# A minibinder on the strands of a DUF1653 protein

The binder covers a surface built mostly from β-strands and their flanking loops, where aromatic and aliphatic side chains lie among polar and charged ones. The target is a DUF1653 domain-containing protein from Flavobacteriaceae, and the 93-residue binder meets it with its own strands and N-terminal loop.

Target: MGKQKKAYPEITRGQFFKVDGEFYEVIDIKVTSVESPTKFMTMLYFRSKDPDSKKPFFSEQVETVLSDPAFERAVIWNHSKLRKWCQQVPGGVSTRLQNVLWRICNEEDEVSPFMLTKEEFLAIDYAGEKTWKEFERAKRLCPEDTAN

Starting binder: MREIKVEKVEGEGYDVYLQPREKDENGNILALAVFISDAETKDFLKVLDVDFTESGEIKTIEEQAEIVKEKLKEEGVEVDLEDLIEALEELRQ

Computed backbone of the complex, before any changes:
């Protein structure tokens, strides 16, 4: 049994995943030895975006993160992408919806609004049922990957 | 998705989170991730990887708690030994 250090160039610090309904940032990537000095694992270390999370941190083997569908890679949006997407929606996007989406895409969160469930969306200040219905219509008319 | 167990222990000005990364067939914890955050700001400060198998001997929960307490002290973090013992007992279940 030989030692091997496997590189995972597709995973970097600062990337986000949605795990069990919660968004987590990769805060560290380490090669560790846990069972014997000759066996190494690459571990990802995660921090929740929610400061009040019941599970604010956890770690997991990178191969599990890459293979388990419970780990969904986050699609990252910035304000420029948000603005372009809103301009492309047939019929336009209300000021209220734009402001709600802006809060989702601020620099601290940078997580695509498309990744939110209805419940998560409605927890945002000033977001309501009417605004959610508008967002659902906008999403049907302008899919996430059409913004350039 | 398997359940990932993490237990919190409070220090002076810090929150500490413990996660077993490996257990043997008898449930003994072999390796532990120890996350340190600022208790007020919730900022992540550091993660420590603790390996209990270096000596080749199985460590008791009390011995594991003493090791974790000493490693946290090296980082300037003071936690109560009994709180660590309770957290490790929960994590072993």
């Amino acid at each position: 049994m030989g030692k091997q250090k496997k590189a995972y160039p597709e995973i970097t610090r600062g990337q986000f995943f949605k795990v069990d309904g919660e968004f987590y940032e990769v805060i560290d990537i380490k090669v560790t030895s846990v069972e014997s000095p000759t066996k190494f694992m690459t571990m990802l270390y995660f921090r929740s975006k929610d400061p009040d999370s019941k599970k604010p941190f956890f770690s997991e083997q990178v191969e599990t993160v890459l293979s388990d569908p419970a780990f969904e890679r986050a699609v990252i949006w910035n304000h420029s992408k948000l603005r372009k997407w809103c301009q492309q929606v047939p019929g336009g996007v209300s000021t209220r919806l734009q402001n709600v989406l802006w809060r989702i895409c601020n620099e601290e969160d940078e997580v695509s609004p498309f990744m939110l469930t209805k419940e998560e969306f409605l927890a945002i200040d000033y977001a309501g049922e009417k605004t959610w219905k508008e967002f659902e219509r906008a999403k049907r008319l302008c899919p996430e990957d059409t913004a350039n | 998705m398997r359940e990932i167990k993490v237990e919190k222990v409070e220090g002076e000005g810090y929150d500490v989170y413990l996660q077993p990364r490996e257990k043997d067939e008898n449930g003994n914890i072999l390796a532990l991730a120890v996350f340190i955050s600022d208790a007020e700001t919730k900022d992540f400060l550091k993660v420590l990887d603790v390996d209990f198998t270096e000596s080749g001997e199985i460590k008791t929960i009390e011995e594991q708690a003493e090791i974790v307490k000493e490693k946290l002290k090296e980082e300037g973090v003071e936690v109560d030994l009994e709180d660590l013992i309770e957290a490790l007992e929960e994590l072993r279940q």

The structures here are computed, and every effect on binding is a prediction drawn from them, not a measurement. Each step is compared with the working design, the best one so far.

## The strands facing target F57, F58 and S59

The first step, S37N, is predicted to be strongly deleterious. Binder S37, on strand 3, lies against target F57, and with asparagine the complex cannot be modelled reliably. A larger polar group may fit poorly beside the ring.

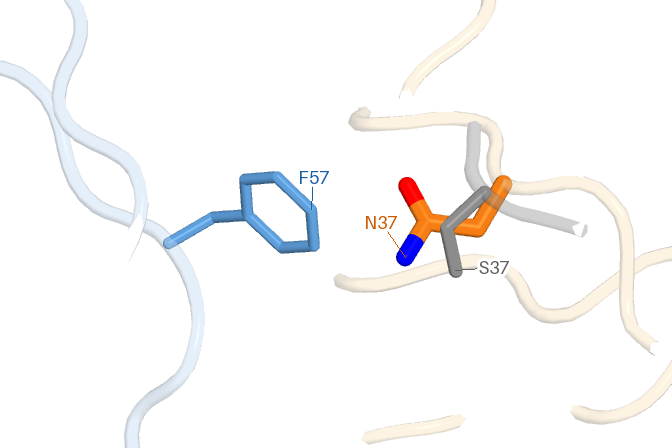
S37N beside target F57, with the old side chain gray, the new one orange and target residues blue. Each close-up shows one of several predicted models, with close polar atoms joined by dashes; a bond that most other predictions lack is treated as absent in the text.

F35Y, on the same strand, is predicted to be deleterious. Binder F35 sits among target Y45, F57 and F58. Tyrosine keeps these neighbors and hydrogen-bonds to target S59, but binder Q19 stops packing against that serine and binder V47 loses its backbone bond to target K30. Accommodating the hydroxyl may cost more than it returns.

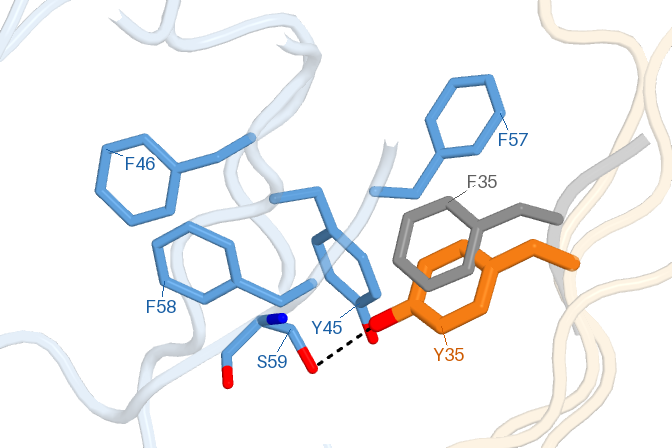
F35Y among target Y45, F46, F57, F58 and S59.

The prediction for S37T is deleterious. Threonine touches target F57 just as serine does, so the contacts offer no explanation. Taken with asparagine, it suggests there is little spare room here.

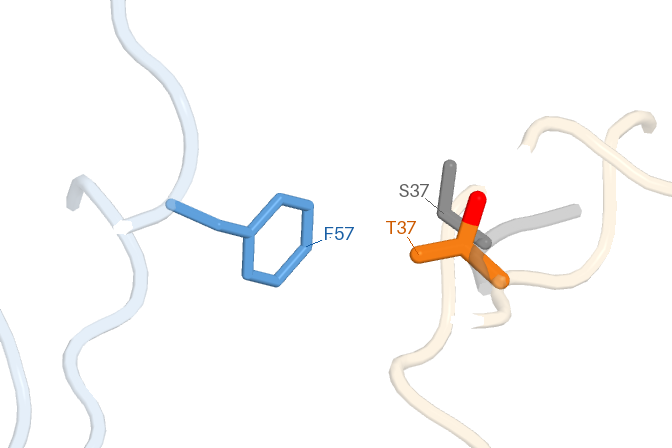
S37T next to target F57.

Q19S, on strand 2, is predicted to be beneficial. Serine gives up glutamine's packing against target S59 but still touches target F58 and hydrogen-bonds to the backbone and side chain of S59. Binder V47 loses its backbone bond, while binder R2 gains target D68 and F71, and binder I4 gains target V19. The shorter side chain may let the binder settle more snugly. S19 enters the working design.

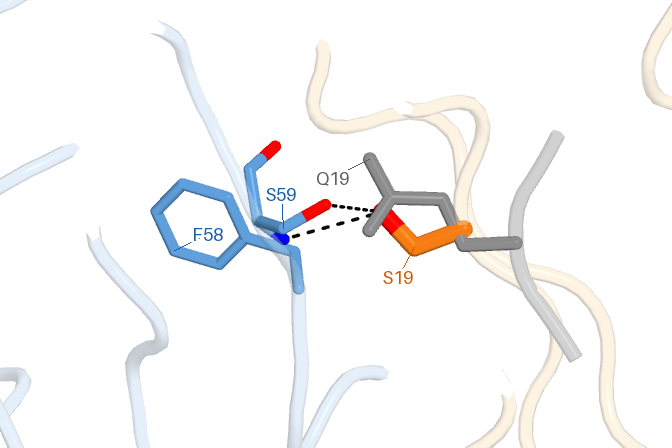
Q19S with target F58 and S59.

## Around target Y45 and M43

On strand 4, D49Y is predicted to be deleterious. The binder's aspartate forms a salt bridge with target K30 and a hydrogen bond with target Y45. Tyrosine rests against both and bonds to target D28 instead, which apparently cannot replace a carboxylate placed between a lysine and a hydroxyl.

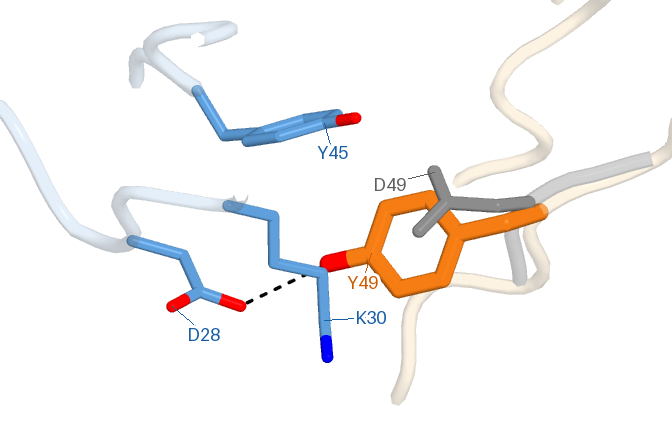
D49Y with target D28, K30 and Y45.

For R21Y+A31F+A33E, the predicted effect is strongly deleterious. Binder position 21, on strand 2, trades its hydrogen bond to target T32 for one to target Q61, and lies against target M41, M43 and E60. On strand 3, F31 leans on target V34, while E33 touches target S59 rather than Y45. Binder R2 and I4 lose their recent gains. The added bulk or charge may shift the binder, but no single swap can be blamed.

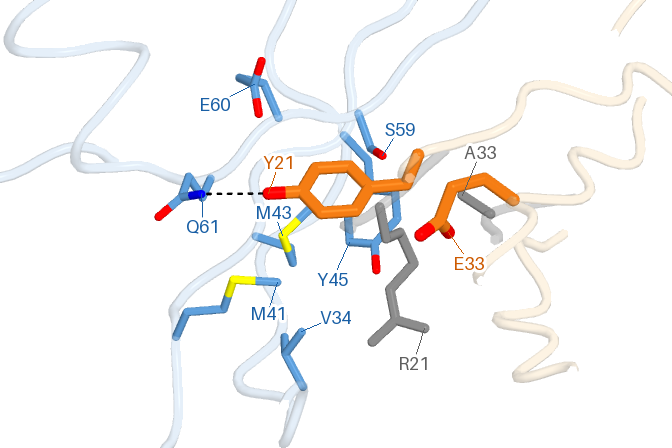
R21Y and A33E near target V34, M41, M43, Y45, S59, E60 and Q61.

A31G+A33M+D49E is predicted to be deleterious. Glycine loses a marginal contact with target V34, and methionine spreads across target M43, Y45 and S59. Glutamate leaves target K30 and Y45 for T32, which binder R21 no longer touches. Losing the aspartate's partners is a plausible cost, as with D49Y, though the other swaps may contribute.

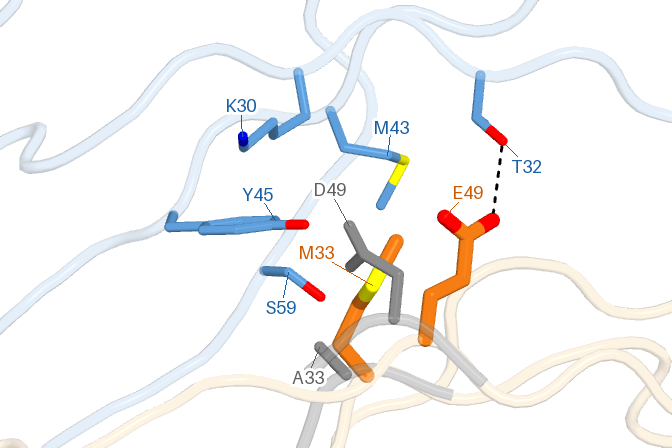
A33M and D49E with target K30, T32, M43, Y45 and S59.

## The N-terminal loop and strand 2

R2L comes out neutral in the prediction. Binder R2 forms salt bridges with target E60 and D68 and lies against F71, whereas leucine touches target A70 and F71. Nonpolar contact may compensate for ion pairs, which are often worth little when exposed to water. The working design keeps arginine.

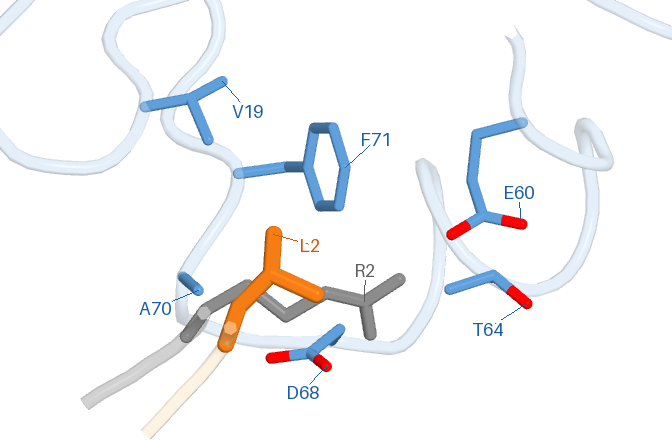
R2L near target V19, E60, T64, D68, A70 and F71.

A strongly deleterious effect is predicted for Y17P. Like tyrosine, proline touches target P56 and F57, but binder S19 loses its bond to the side chain of target S59, and binder E22 leaves target M41. Proline lacks both an aromatic ring and a backbone NH, so it probably covers less surface and distorts strand 2.

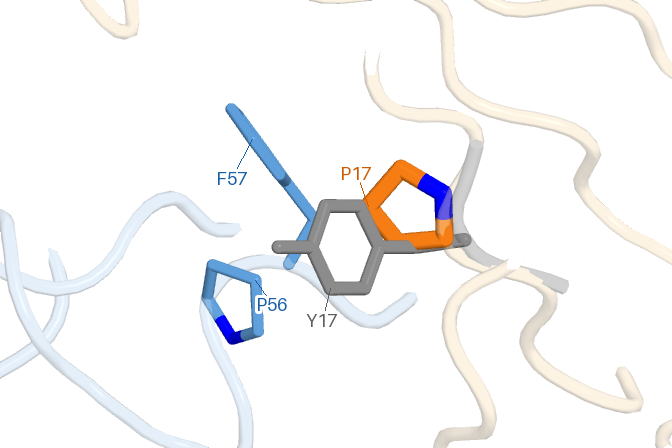
Y17P against target P56 and F57.

E22K is predicted to be beneficial. Both side chains lie against target V34 and M41, but the binder's glutamate also sits close to target E35. Lysine removes that pairing of like charges, the likeliest source of the gain, and binder R21 picks up a backbone bond to target Q61. K22 is carried forward.

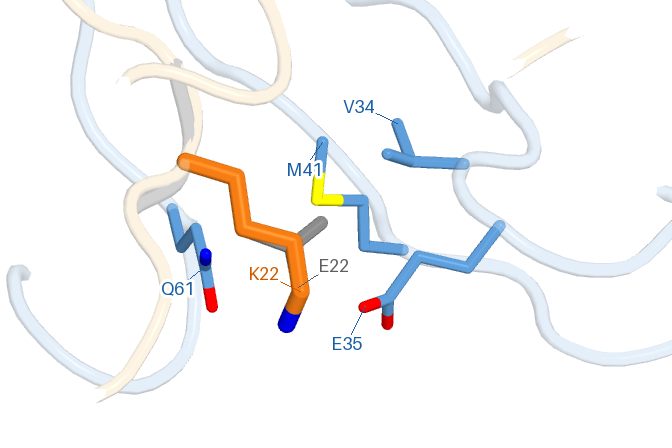
E22K with target V34, E35, M41 and Q61.

## Outside the contact surface

T41S is predicted to be neutral. Neither residue makes a lasting contact with the target from this binder loop, and the working design keeps threonine.

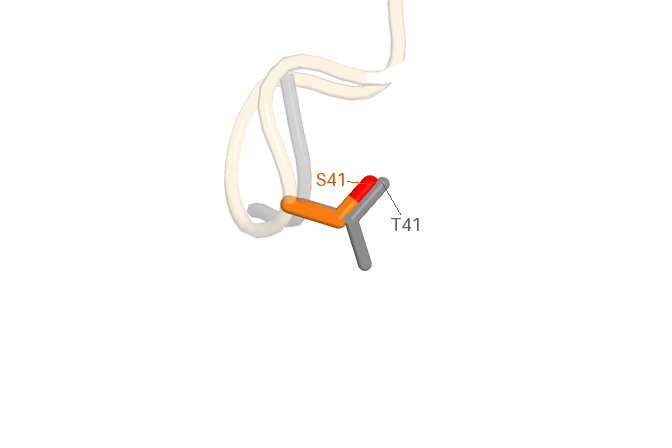
T41S, with no target residue close enough to draw.

K71E, in the binder's first helix, likewise leaves predicted binding about unchanged and is not kept. Neither side chain engages the target, which probably explains why reversing the charge matters so little.

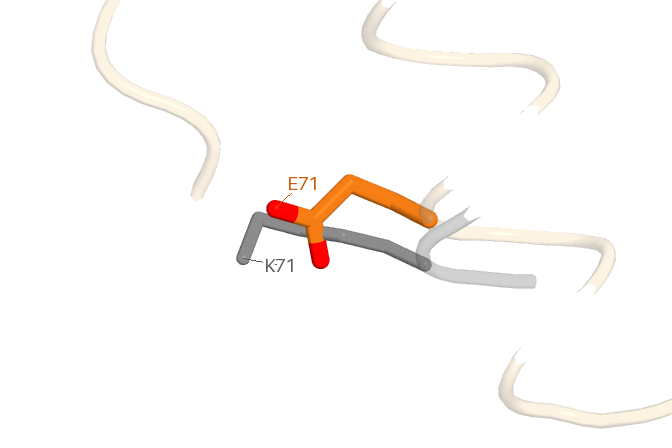
K71E, with no target residue within drawing range.

## The aromatic patch and its rim

F35L is predicted to be strongly deleterious. Without the binder's ring against target Y45, F57 and F58, no dependable binding geometry emerges. Leucine is hydrophobic too, so phenylalanine's size and flat shape seem to matter.

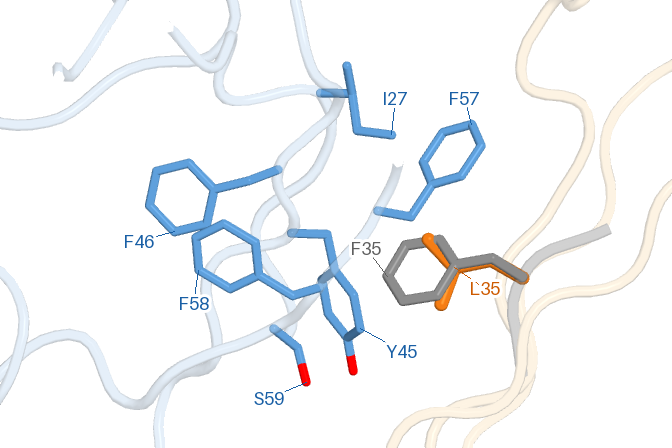
F35L amid target I27, Y45, F46, F57, F58 and S59.

The loop swap K42E is predicted to be deleterious. Binder K42 only grazes target P51, and glutamate gains a backbone bond to target R47, so local contacts do not explain the loss. The N-terminal loop does rearrange: binder R2, E3 and I4 lose target F71, K55 and V19 respectively, while binder M1 moves against target V19, A70 and F71.

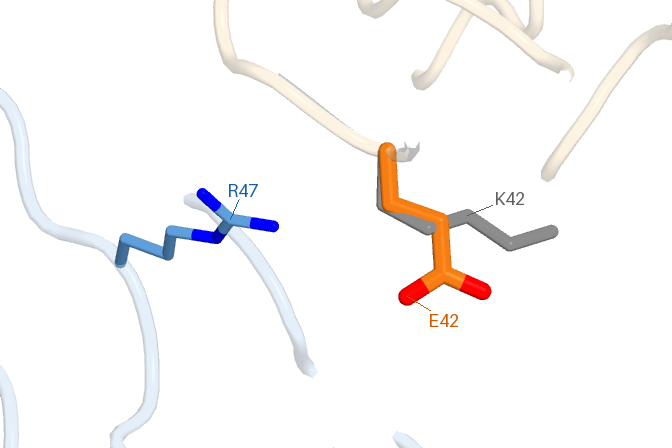
K42E near target R47, with the old binder laid onto the new pose.

For S19H, the prediction is strongly deleterious. Histidine keeps target F58 and the bond to the backbone of S59, but presses against that serine's side chain instead of bonding to it. The same contacts of binder R2, E3 and I4 disappear. As with glutamine, a larger residue here may push the N-terminal loop off its best seat.

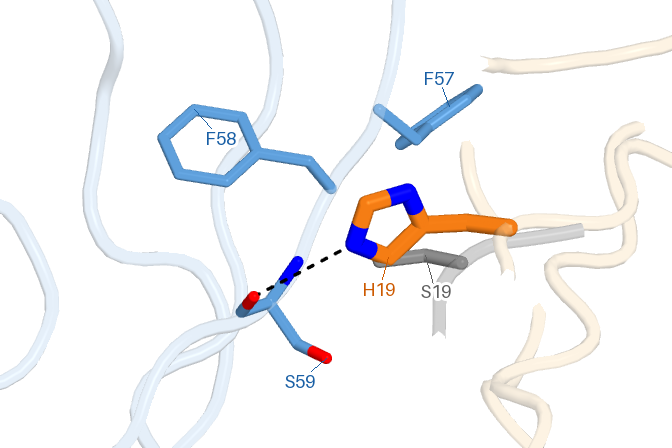
S19H with target F57, F58 and S59.

M1K+I4Y+F35D is predicted to be strongly deleterious. In the working design, binder M1 touches target D20, and I4 nestles among target V19, D20, Y24, K55 and F58. The variant cannot be placed with any certainty. Putting a charge into the aromatic site of binder F35 could be enough, given the leucine result, but the swaps are not separated.

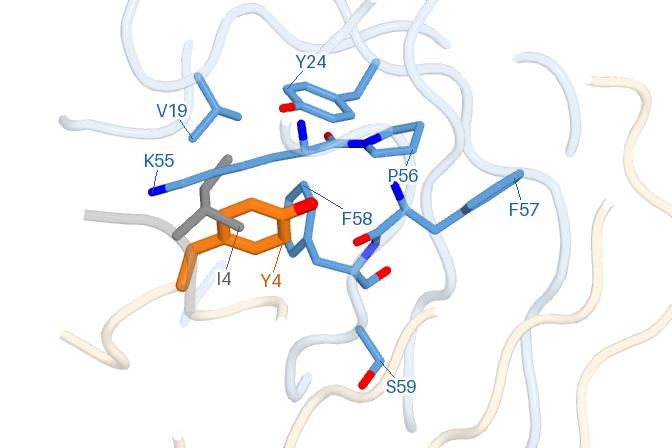
I4Y laid onto the earlier design's pose, near target V19, Y24, K55, P56, F57, F58 and S59.

## From the N-terminus to the far ends of the strands

R2D+S19T+L30Y is predicted to be deleterious. Aspartate loses all of arginine's contacts, perhaps repelled by target E60 and D68. Threonine keeps target F58 but no longer bonds to S59, and tyrosine, on strand 3, loses leucine's contact with target E35. Any of these losses could contribute.

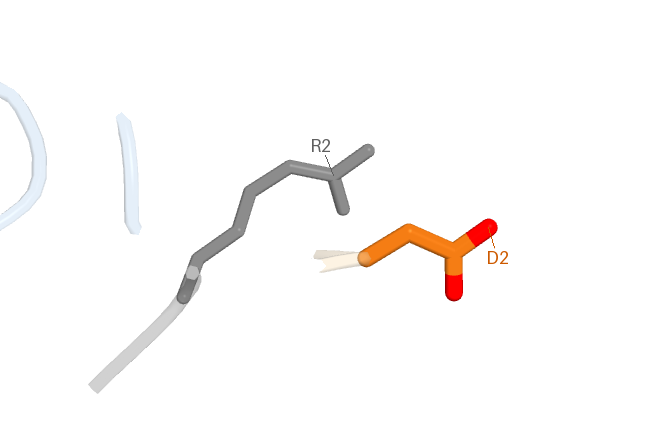
R2D, with the old binder laid onto the new pose and no target residue close enough to draw.

R21Q+T41S+F44L is predicted to be beneficial. Glutamine gives up target T32, keeps M43 and the backbone bond to Q61, and adds hydrogen bonds to target Y45 and S59, while binder S19 loses its bond to the S59 side chain. Leucine, in a binder loop, keeps target F57 but not I27. Elsewhere, binder I4 gains a backbone bond to target D20, and binder D51 reaches target V34. T41S alone is neutral, so the gain probably comes from R21Q, F44L or both. All three swaps are kept.

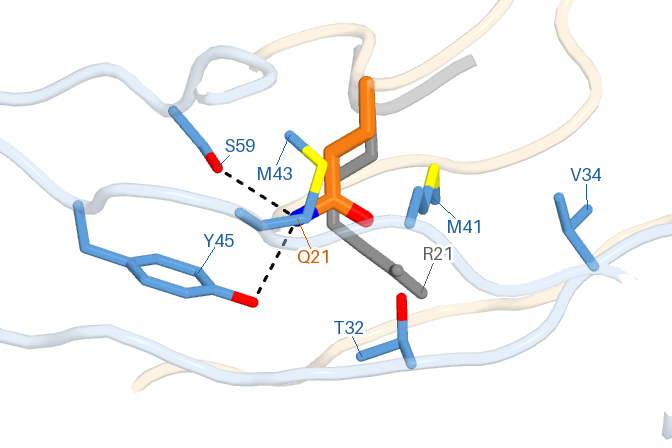
R21Q with target T32, V34, M41, M43, Y45 and S59.

## The assembled interface

The best design carries Q19S+R21Q+E22K+T41S+F44L and is predicted to bind far better than the start. Its interface is modelled with confidence, and binder K22 now forms a salt bridge with target E35.

Final binder: MREIKVEKVEGEGYDVYLSPQKKDENGNILALAVFISDAESKDLLKVLDVDFTESGEIKTIEEQAEIVKEKLKEEGVEVDLEDLIEALEELRQ

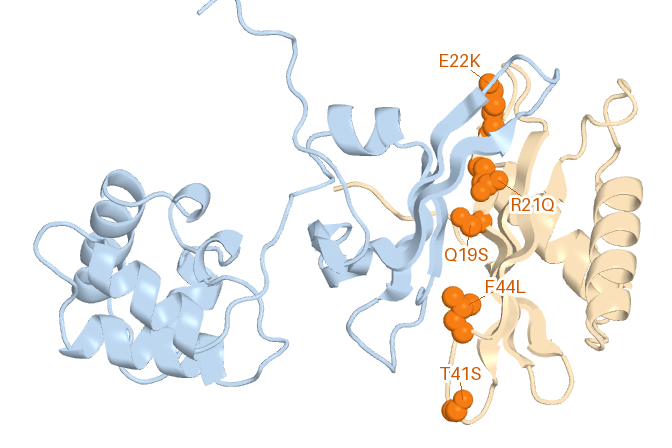
The whole final complex, target pale blue and binder pale orange, with side chains that differ from the start as orange spheres.

## What this target asks of a binder

The predictions favor close coverage of target Y45, F57 and F58. That means phenylalanine at binder position 35, tyrosine at 17, and small serines at 19 and 37. Binder I4 extends this nonpolar contact, although it is never changed alone.

Around that center, they favor matched polar groups: aspartate at binder position 49 for target K30 and Y45, and lysine at 22 beside target E35. Glutamine at 21 and leucine at 44 belong to the best design, but are supported only as part of a combination. Binder position 2 accepts arginine or leucine, 41 and 71 tolerate the swaps tried, and lysine is preferred to glutamate at 42.

The predictions argue against larger side chains at binder positions 19 and 37, proline at 17, a negative charge at 22, and either leucine or tyrosine at 35. A new hydrogen bond is not enough to make a swap favorable when existing contacts are lost along the way.